# Antibody side chains against an archaeal DUF2283 protein

The binder, an antibody Fv, covered a run of strands and adjoining loops on an archaeal DUF2283 domain-containing protein. This surface mixed acidic side chains, tyrosines, small hydrophobic residues and exposed backbone. All structures and binding effects here came from prediction and are presumably fair guesses, but none was measured.

Target: MKIEYDSDVDAAYIYLDESPQARAEKTIELNENIIVDFDKNGKLIGIEILSASKVLRDKSTLSTKAISA

Starting design: VH: EVQLVESGGGVVQPGRSLRLSCAASGFTLSRYAMHWVRQAPGKGLEWVAVIRRFRDFQYYADSVKGRFTISRDNSKSTLYLQMNNLRAEDTAVYYCARSKRSSGQVFKELQLYLDYWGQGTLVTVSS VL: QSVLTQPPSVSAAPGQKVTISCSGSSSNYDIDSVSWYQQLPGTAPKLLIYDNSKRPSGIPDRFSGSKSGTSATLGITGLQTGDEADYYCGTNGDNGVTQVFGGGTKLTVL

Modelled complex:
Amino acid sequence: MKIEYDSDVDAAYIYLDESPQARAEKTIELNENIIVDFDKNGKLIGIEILSASKVLRDKSTLSTKAISA
Amino acid sequence: EVQLVESGGGVVQPGRSLRLSCAASGFTLSRYAMHWVRQAPGKGLEWVAVIRRFRDFQYYADSVKGRFTISRDNSKSTLYLQMNNLRAEDTAVYYCARSKRSSGQVFKELQLYLDYWGQGTLVTVSS
Amino acid sequence: QSVLTQPPSVSAAPGQKVTISCSGSSSNYDIDSVSWYQQLPGTAPKLLIYDNSKRPSGIPDRFSGSKSGTSATLGITGLQTGDEADYYCGTNGDNGVTQVFGGGTKLTVL
Repeated sequence: MKIEYDSDVDAAYIYLDESPQARAEKTIELNENIIVDFDKNGKLIGIEILSASKVLRDKSTLSTKAISA
Repeated sequence: EVQLVESGGGVVQPGRSLRLSCAASGFTLSRYAMHWVRQAPGKGLEWVAVIRRFRDFQYYADSVKGRFTISRDNSKSTLYLQMNNLRAEDTAVYYCARSKRSSGQVFKELQLYLDYWGQGTLVTVSS
Repeated sequence: QSVLTQPPSVSAAPGQKVTISCSGSSSNYDIDSVSWYQQLPGTAPKLLIYDNSKRPSGIPDRFSGSKSGTSATLGITGLQTGDEADYYCGTNGDNGVTQVFGGGTKLTVL
């Protein structure tokens, strides 16, 4: 699982499928701060989080262009 | 002030390639999904391509799929459209456009609108 | 075809009101956000209305938008000769991030 964080705009992206071939077929707004990507098979491939420093409980997981896994 | 300035248009023969550029200023390019939209002379608007923020997912109109590639260089604040194997029907003014997310949508599919447009650059494909 | 249908042209005198319709091809049209774009002669399109009825900063309130069922409407009151332009409705395509435009409506102010 990889997390990408853009500190200039306080937005993060959580990669649940890191494949470069991964493709969002449907993108759903869960709420004003959480946007969810699904592939053509309905699998969850990623999550975009706006106002990430305010929405995420543990801010220490945020870093500029962080990579984990 | 948000500005988008396209360049790279010109007259080319069928089968040739061109690369369009769109210089963005007044905003952080990586924060937005960016689009190309074209307009053939005397015709309406035709959406061409989008590149999405994060992951840079790329989507294309069927008319250009396999021939055109949208990309960007966030460090140069520049959006690109590589156009290969050009055809007469690709003759158009090409606009770059920024999109924003529609608001107030909960549990609904993401929706975008094009809030700023460049001035356009003319591509003419003629033999 | 995911098509937005607009009348090819409309006309009215200065000071009057005009409406421009935009119709989708399916009953699901009412769940998509509609935007409207103005293209003055020889210029790039400009956003007039987003989210069906909202105006960006700098767009006067004589421009209005509404959506009902499978149809959206751009209203222009107090017509001015400078409003003579092409008007396009737009919405999202199948995956929400692509765009679909109507064929455009030429407004003539006589």

H: and L: mark the binder's heavy and light chains, and unprefixed residues belong to the target. Numbering is sequential along each chain.

1. The first variant changed F to V at position H:57, in CDR-H2, and S to Y at H:102, in CDR-H3. The phenylalanine had rested against A22, R23, A24 and I45, while the serine grazed E29. The variant ranked far worse and was dropped. No reliable pose emerged, so the cause remained uncertain.

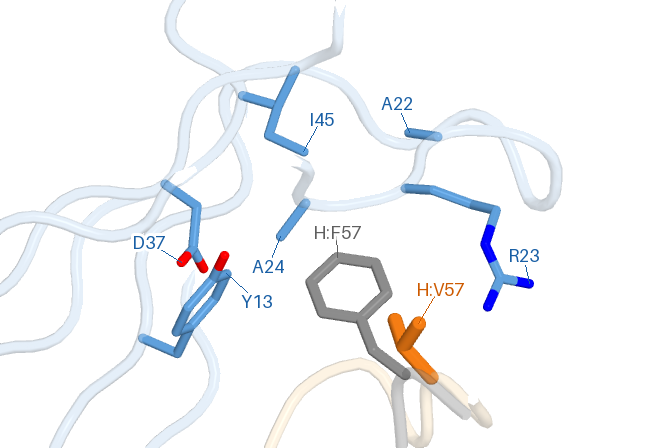
F to V at H:57 near A22, R23, A24 and I45, with the old side chain gray, the new one orange and target residues blue. In every panel, a dashed line is a polar contact in that particular model; the text counts only contacts that most of the models share.

2. Next came F to M at H:54 (CDR-H2), which had contacted E4, A11, A12, Y13 and E48, and L to V at H:110 (CDR-H3), which had touched T27 and E29. Predicted affinity increased, and both mutations were kept. Methionine retained A12, Y13 and E48, and valine retained T27, including a backbone hydrogen bond. The thinner contacts did not explain the gain.

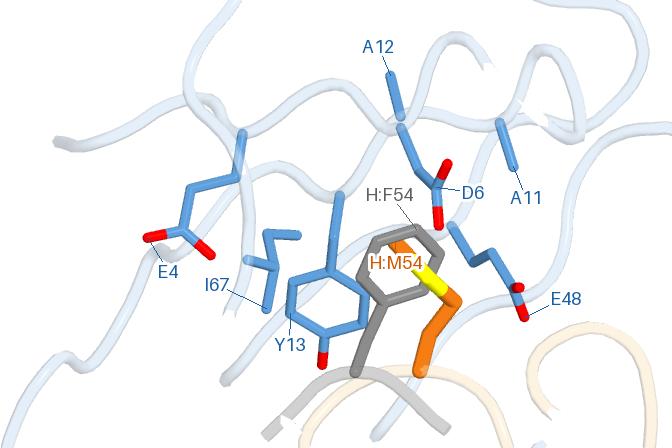
F to M at H:54 beside A12, Y13 and E48.

3. V to P at H:106 (CDR-H3) accompanied N to Y at L:95 (CDR-L3). The valine had brushed E29 and L30, and the asparagine E25. The ranking hardly moved, so neither was kept. Tyrosine lay more firmly against E25, while proline remained peripheral.

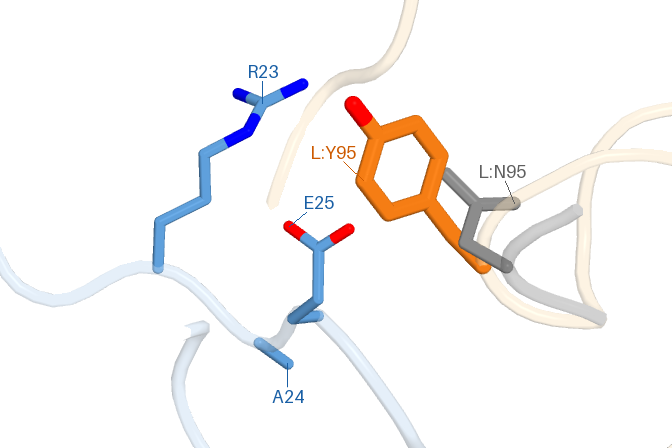
N to Y at L:95 near R23, A24 and E25.

4. This variant combined R to S at H:53, F to G at H:107 and V to I at H:110. The old residues had, respectively, formed a salt bridge with E48, touched L30 and touched T27. It was predicted to bind better and became the best design so far. Serine hydrogen-bonded to E48, H:R52 added a salt bridge there, and CDR-H1 gained contacts with D6 and V9. Glycine kept the backbone bond to E29, suggesting that the ring was dispensable, and isoleucine reached E29. No single mutation could be credited.

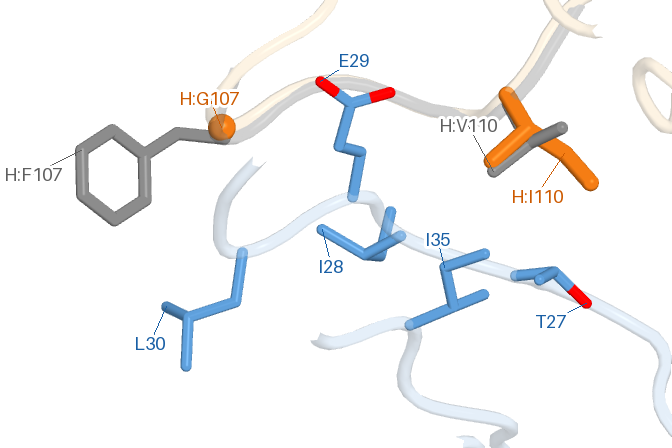
V to I at H:110 and F to G at H:107 along T27 to L30.

5. R to E at H:55 (CDR-H2) came with S to N at H:102 and V to I at H:106. The arginine had lain against Y13 and Y15 and hydrogen-bonded to the backbone of D17 and I45; the others had only skimmed the E29 region. Predicted affinity decreased sharply, and the variant was discarded. Its pose was unreliable, but glutamate could not have supplied arginine's hydrogen-bond donors.

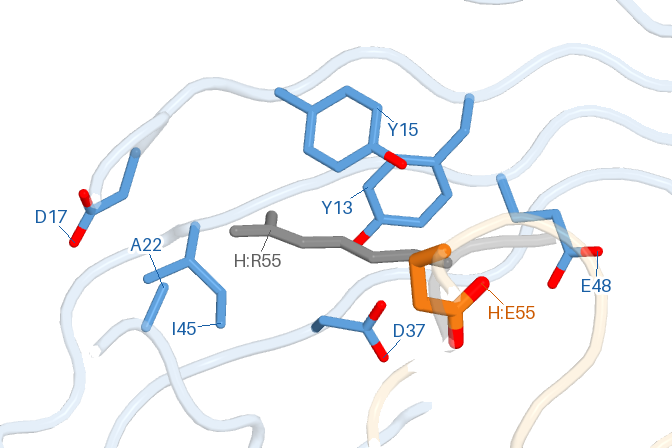
R to E at H:55 among Y13, Y15, D17 and I45.

6. CDR-L3 received N to Y at L:95, which had grazed E25, and V to Y at L:97, which had lacked stable contact. The pair was expected to help and was carried forward. L:Y95 spread across A24 to T27 and hydrogen-bonded to T27, which L:Y97 also touched. The rings probably covered the strand more fully. Since L:Y95 had brought no gain in variant 3, its value may have depended on L:Y97 or the intervening changes.

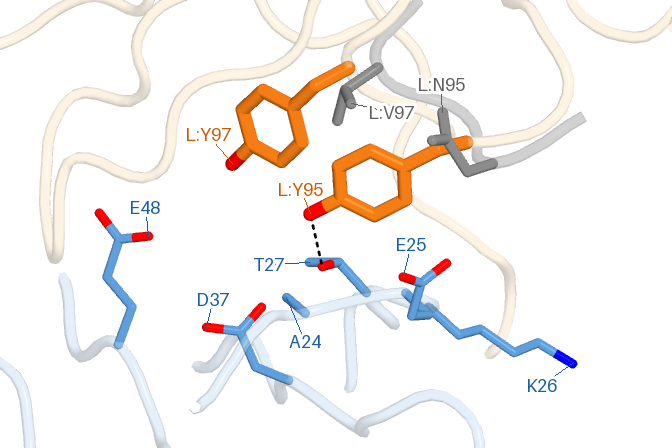
N to Y at L:95 and V to Y at L:97 beside A24 to T27.

7. The mutations were F to D at H:57, S to K at H:103 and V to P at H:106. The phenylalanine had covered A22 to A24 and I45, the serine had no lasting contact, and the valine touched N31. This variant ranked worse and was set aside. Aspartate hydrogen-bonded to the A24 backbone, probably a poor exchange for the ring's packing. Lysine found no partner, and proline lost N31.

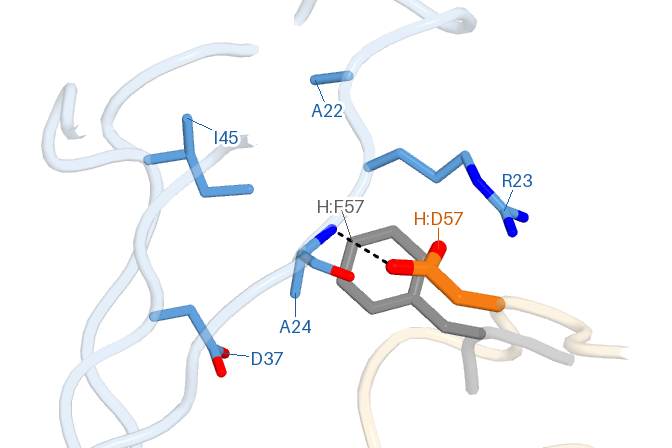
F to D at H:57 near A22 to A24 and I45.

8. R to Y at H:52 and R to I at H:55 replaced arginines in CDR-H2. The former had bonded to T27 and D37, the latter to the D17 and I45 backbone. The variant was predicted to bind far worse and was rejected. Tyrosine merely brushed E48, and isoleucine E4 and Y15. Losing these polar anchors on an acidic surface probably displaced the loop.

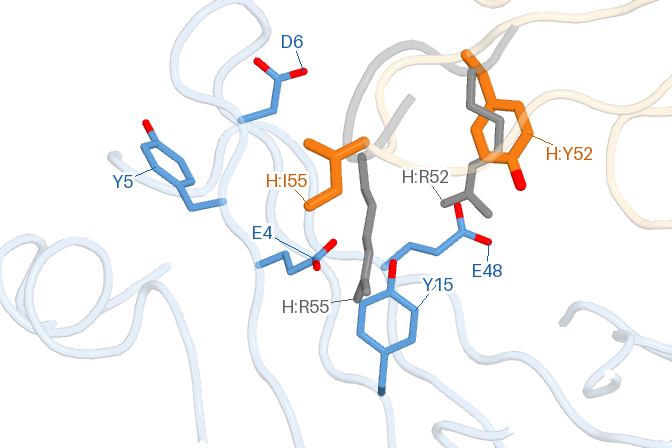
R to I at H:55 and R to Y at H:52 near E4, Y15 and E48, with the old binder overlaid on the new pose.

9. M to F at H:54 was paired with R to K at H:101 (CDR-H3). Methionine by then touched D6, A11 to Y13 and E48; arginine met E29, I35 and the E32 backbone. The pair was expected to hurt and was not kept. Phenylalanine traded D6 for E4, and lysine held the E29 salt bridge but lost the E32 hydrogen bond. Either methionine's flexibility or arginine's reach could have mattered.

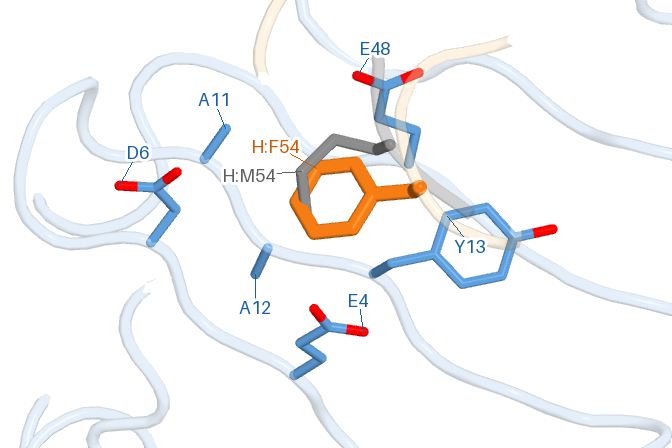
M to F at H:54 among E4, D6, Y13 and E48.

10. This variant made F to I at H:57, Y to L at H:59 and Y to W at L:97. The old rings had contacted A22 to A24 and I45, R23 and the A24 backbone, and T27, respectively. It ranked far worse and was dropped. Tryptophan bonded to T27 and reached I35, but isoleucine only grazed A24 and leucine lost contact. Uncovering that target loop probably outweighed any gain.

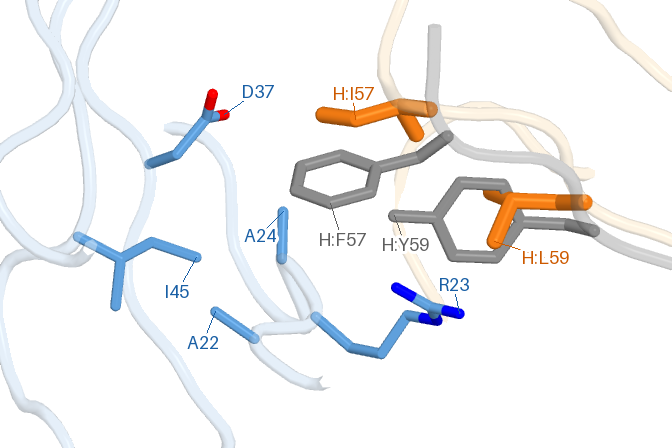
F to I at H:57 and Y to L at H:59 beside A22 to A24.

11. M to K at H:54, in the site around A11 to Y13, came with K to I at H:108, whose backbone had bonded to E29. Predicted affinity decreased, so neither stayed. The backbone bond survived, but the new lysine touched only Y13 and E48. A charged tip may have suited the nonpolar A11 and A12 poorly.

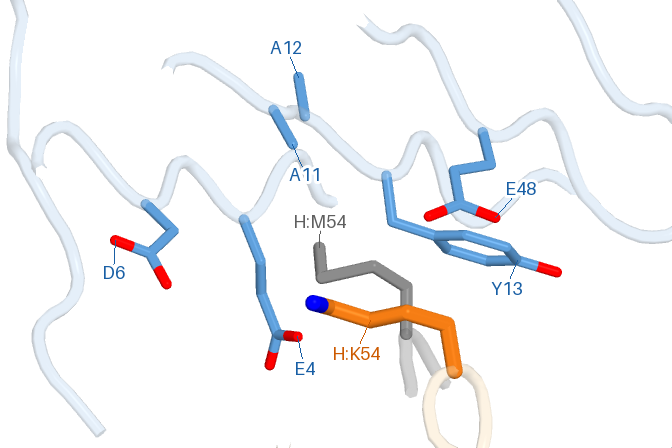
M to K at H:54 near A11 to Y13 and E48.

12. K to T at H:108 and I to V at H:110 altered residues whose backbones had bonded to E29 and T27; the isoleucine also touched I35. Predicted affinity was essentially unchanged, and neither was adopted. Valine exchanged I35 for E29, and both bonds persisted, which probably explained the tolerance.

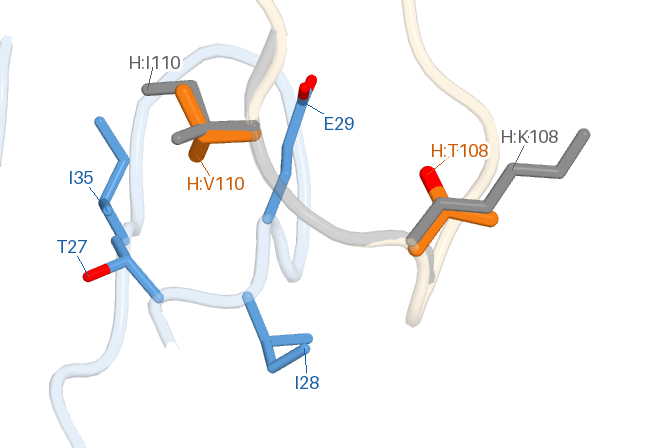
I to V at H:110 and K to T at H:108 near T27, E29 and I35.

13. R to F at H:55 joined Q to K at H:105 and E to H at H:109. The arginine had linked Y13, Y15, D17 and I45, while the others lightly touched E29 and E25 to I28, respectively. The combination was expected to hurt greatly and was discarded. Lysine still grazed E29, and histidine met K26. Phenylalanine shifted toward E4 and A11 to Y13, plausibly because it could not make arginine's hydrogen bonds.

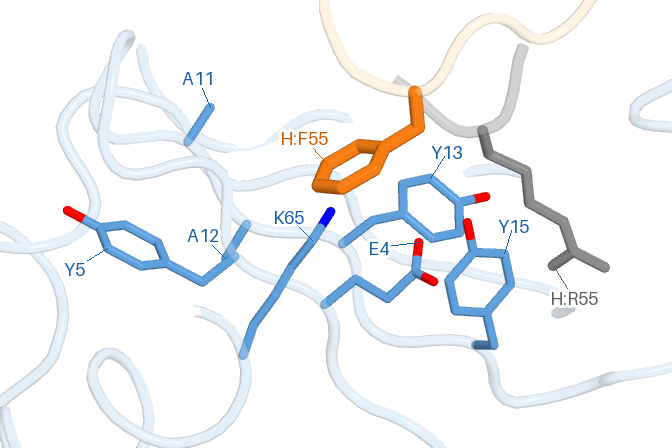
R to F at H:55 near E4, A11 to Y13 and Y15.

14. M to F at H:54 and R to K at H:101 returned, with V to P at H:106. The old residues' partners had included D6, E32 and N31, respectively. The variant was predicted to bind worse and was not kept. Each of those contacts disappeared, echoing variant 9 without separating the causes.

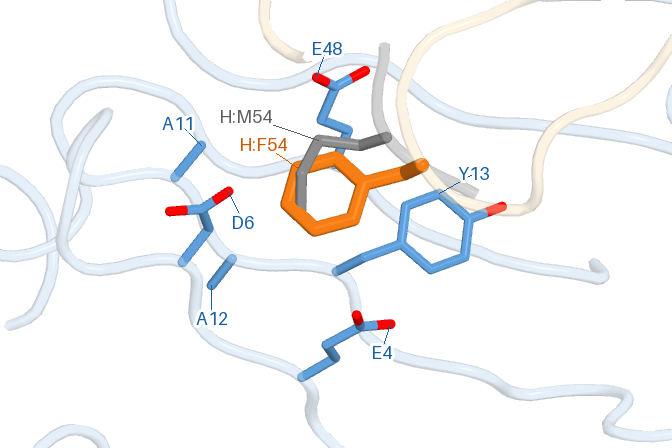
M to F at H:54 beside D6, A11 to Y13 and E48.

15. In CDR-H1, S to R at H:30 and R to K at H:31 replaced residues that had bonded to D6 and touched V9, respectively. The variant ranked about level and was not adopted. Lysine kept V9, and arginine formed salt bridges with E4 and D6, whose benefit may have been offset by the cost of shedding water.

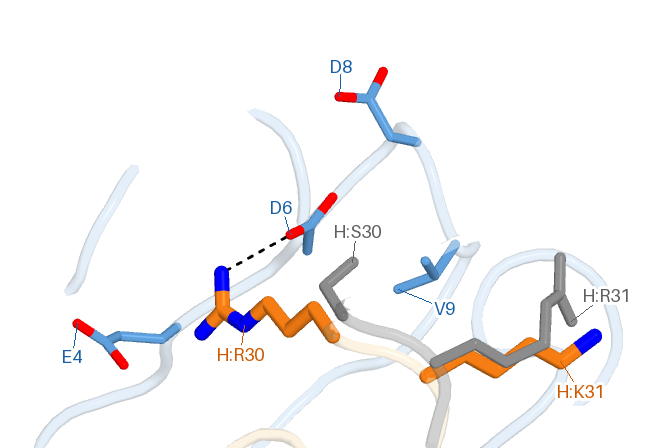
S to R at H:30 and R to K at H:31 near E4, D6 and V9.

16. T to V at H:28, which had touched V9, came with S to A at H:53, by then only brushing E48. No real effect on binding was predicted, so the best design so far stood. Valine kept V9 and alanine made no stable contact, suggesting that neither hydroxyl mattered much.

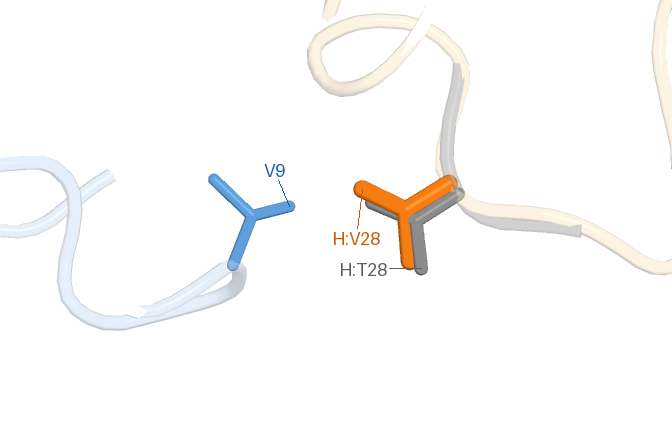
T to V at H:28 beside V9.

17. R to K at H:55 was combined with Y to G at L:95. The arginine had bonded to the D17 and I45 backbone, and the tyrosine had covered A24 to T27. Predicted affinity decreased greatly, and the variant was rejected. Lysine stayed against Y13 and Y15 and bonded to Y15 but lost the backbone bonds, while glycine gave up the ring's packing. Either loss could have been responsible.

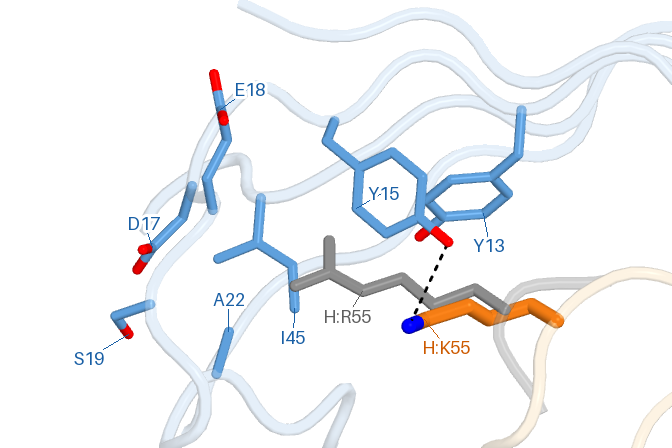
R to K at H:55 near Y13, Y15, D17 and I45.

The overall best was variant 6, predicted to bind far better than the start, with a confidently modelled interface. It carried H:S53, H:M54, H:G107, H:I110, L:Y95 and L:Y97.

Final design: VH: EVQLVESGGGVVQPGRSLRLSCAASGFTLSRYAMHWVRQAPGKGLEWVAVIRSMRDFQYYADSVKGRFTISRDNSKSTLYLQMNNLRAEDTAVYYCARSKRSSGQVGKEIQLYLDYWGQGTLVTVSS VL: QSVLTQPPSVSAAPGQKVTISCSGSSSNYDIDSVSWYQQLPGTAPKLLIYDNSKRPSGIPDRFSGSKSGTSATLGITGLQTGDEADYYCGTNGDYGYTQVFGGGTKLTVL

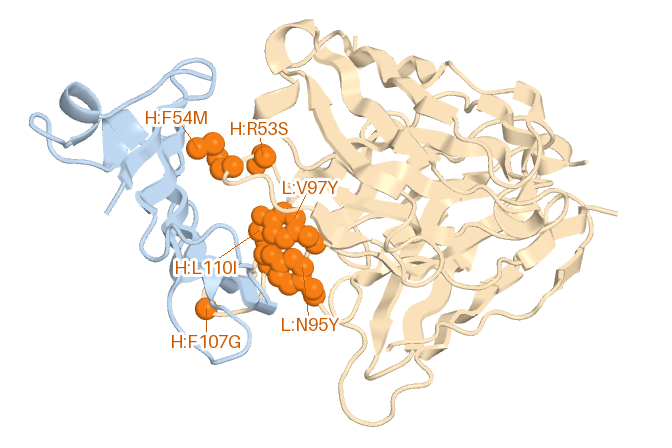
The final complex, with the target pale blue, the binder pale orange and side chains that differ from the start as orange spheres.

Although mutations were always tested in combination, the predictions favored a clear pattern. Arginine suited H:55, lying against Y13 and Y15 while bonding to the D17 and I45 backbone, as well as H:52, facing T27 and D37, and H:101, facing E29 and E32. Flexible, uncharged methionine suited H:54 by A11 to Y13. Aromatic rings were favored at H:57 and H:59 over the A22 to A24 loop, and tyrosines at L:95 and L:97 along the T27 strand. H:107, H:108 and H:110 held that strand through backbone bonds and tolerated some side-chain variation, as did CDR-H1. The predictions argued against replacing H:R55, even with lysine, removing the CDR-H2 rings, putting a charge at H:54, or counting on extra salt bridges alone.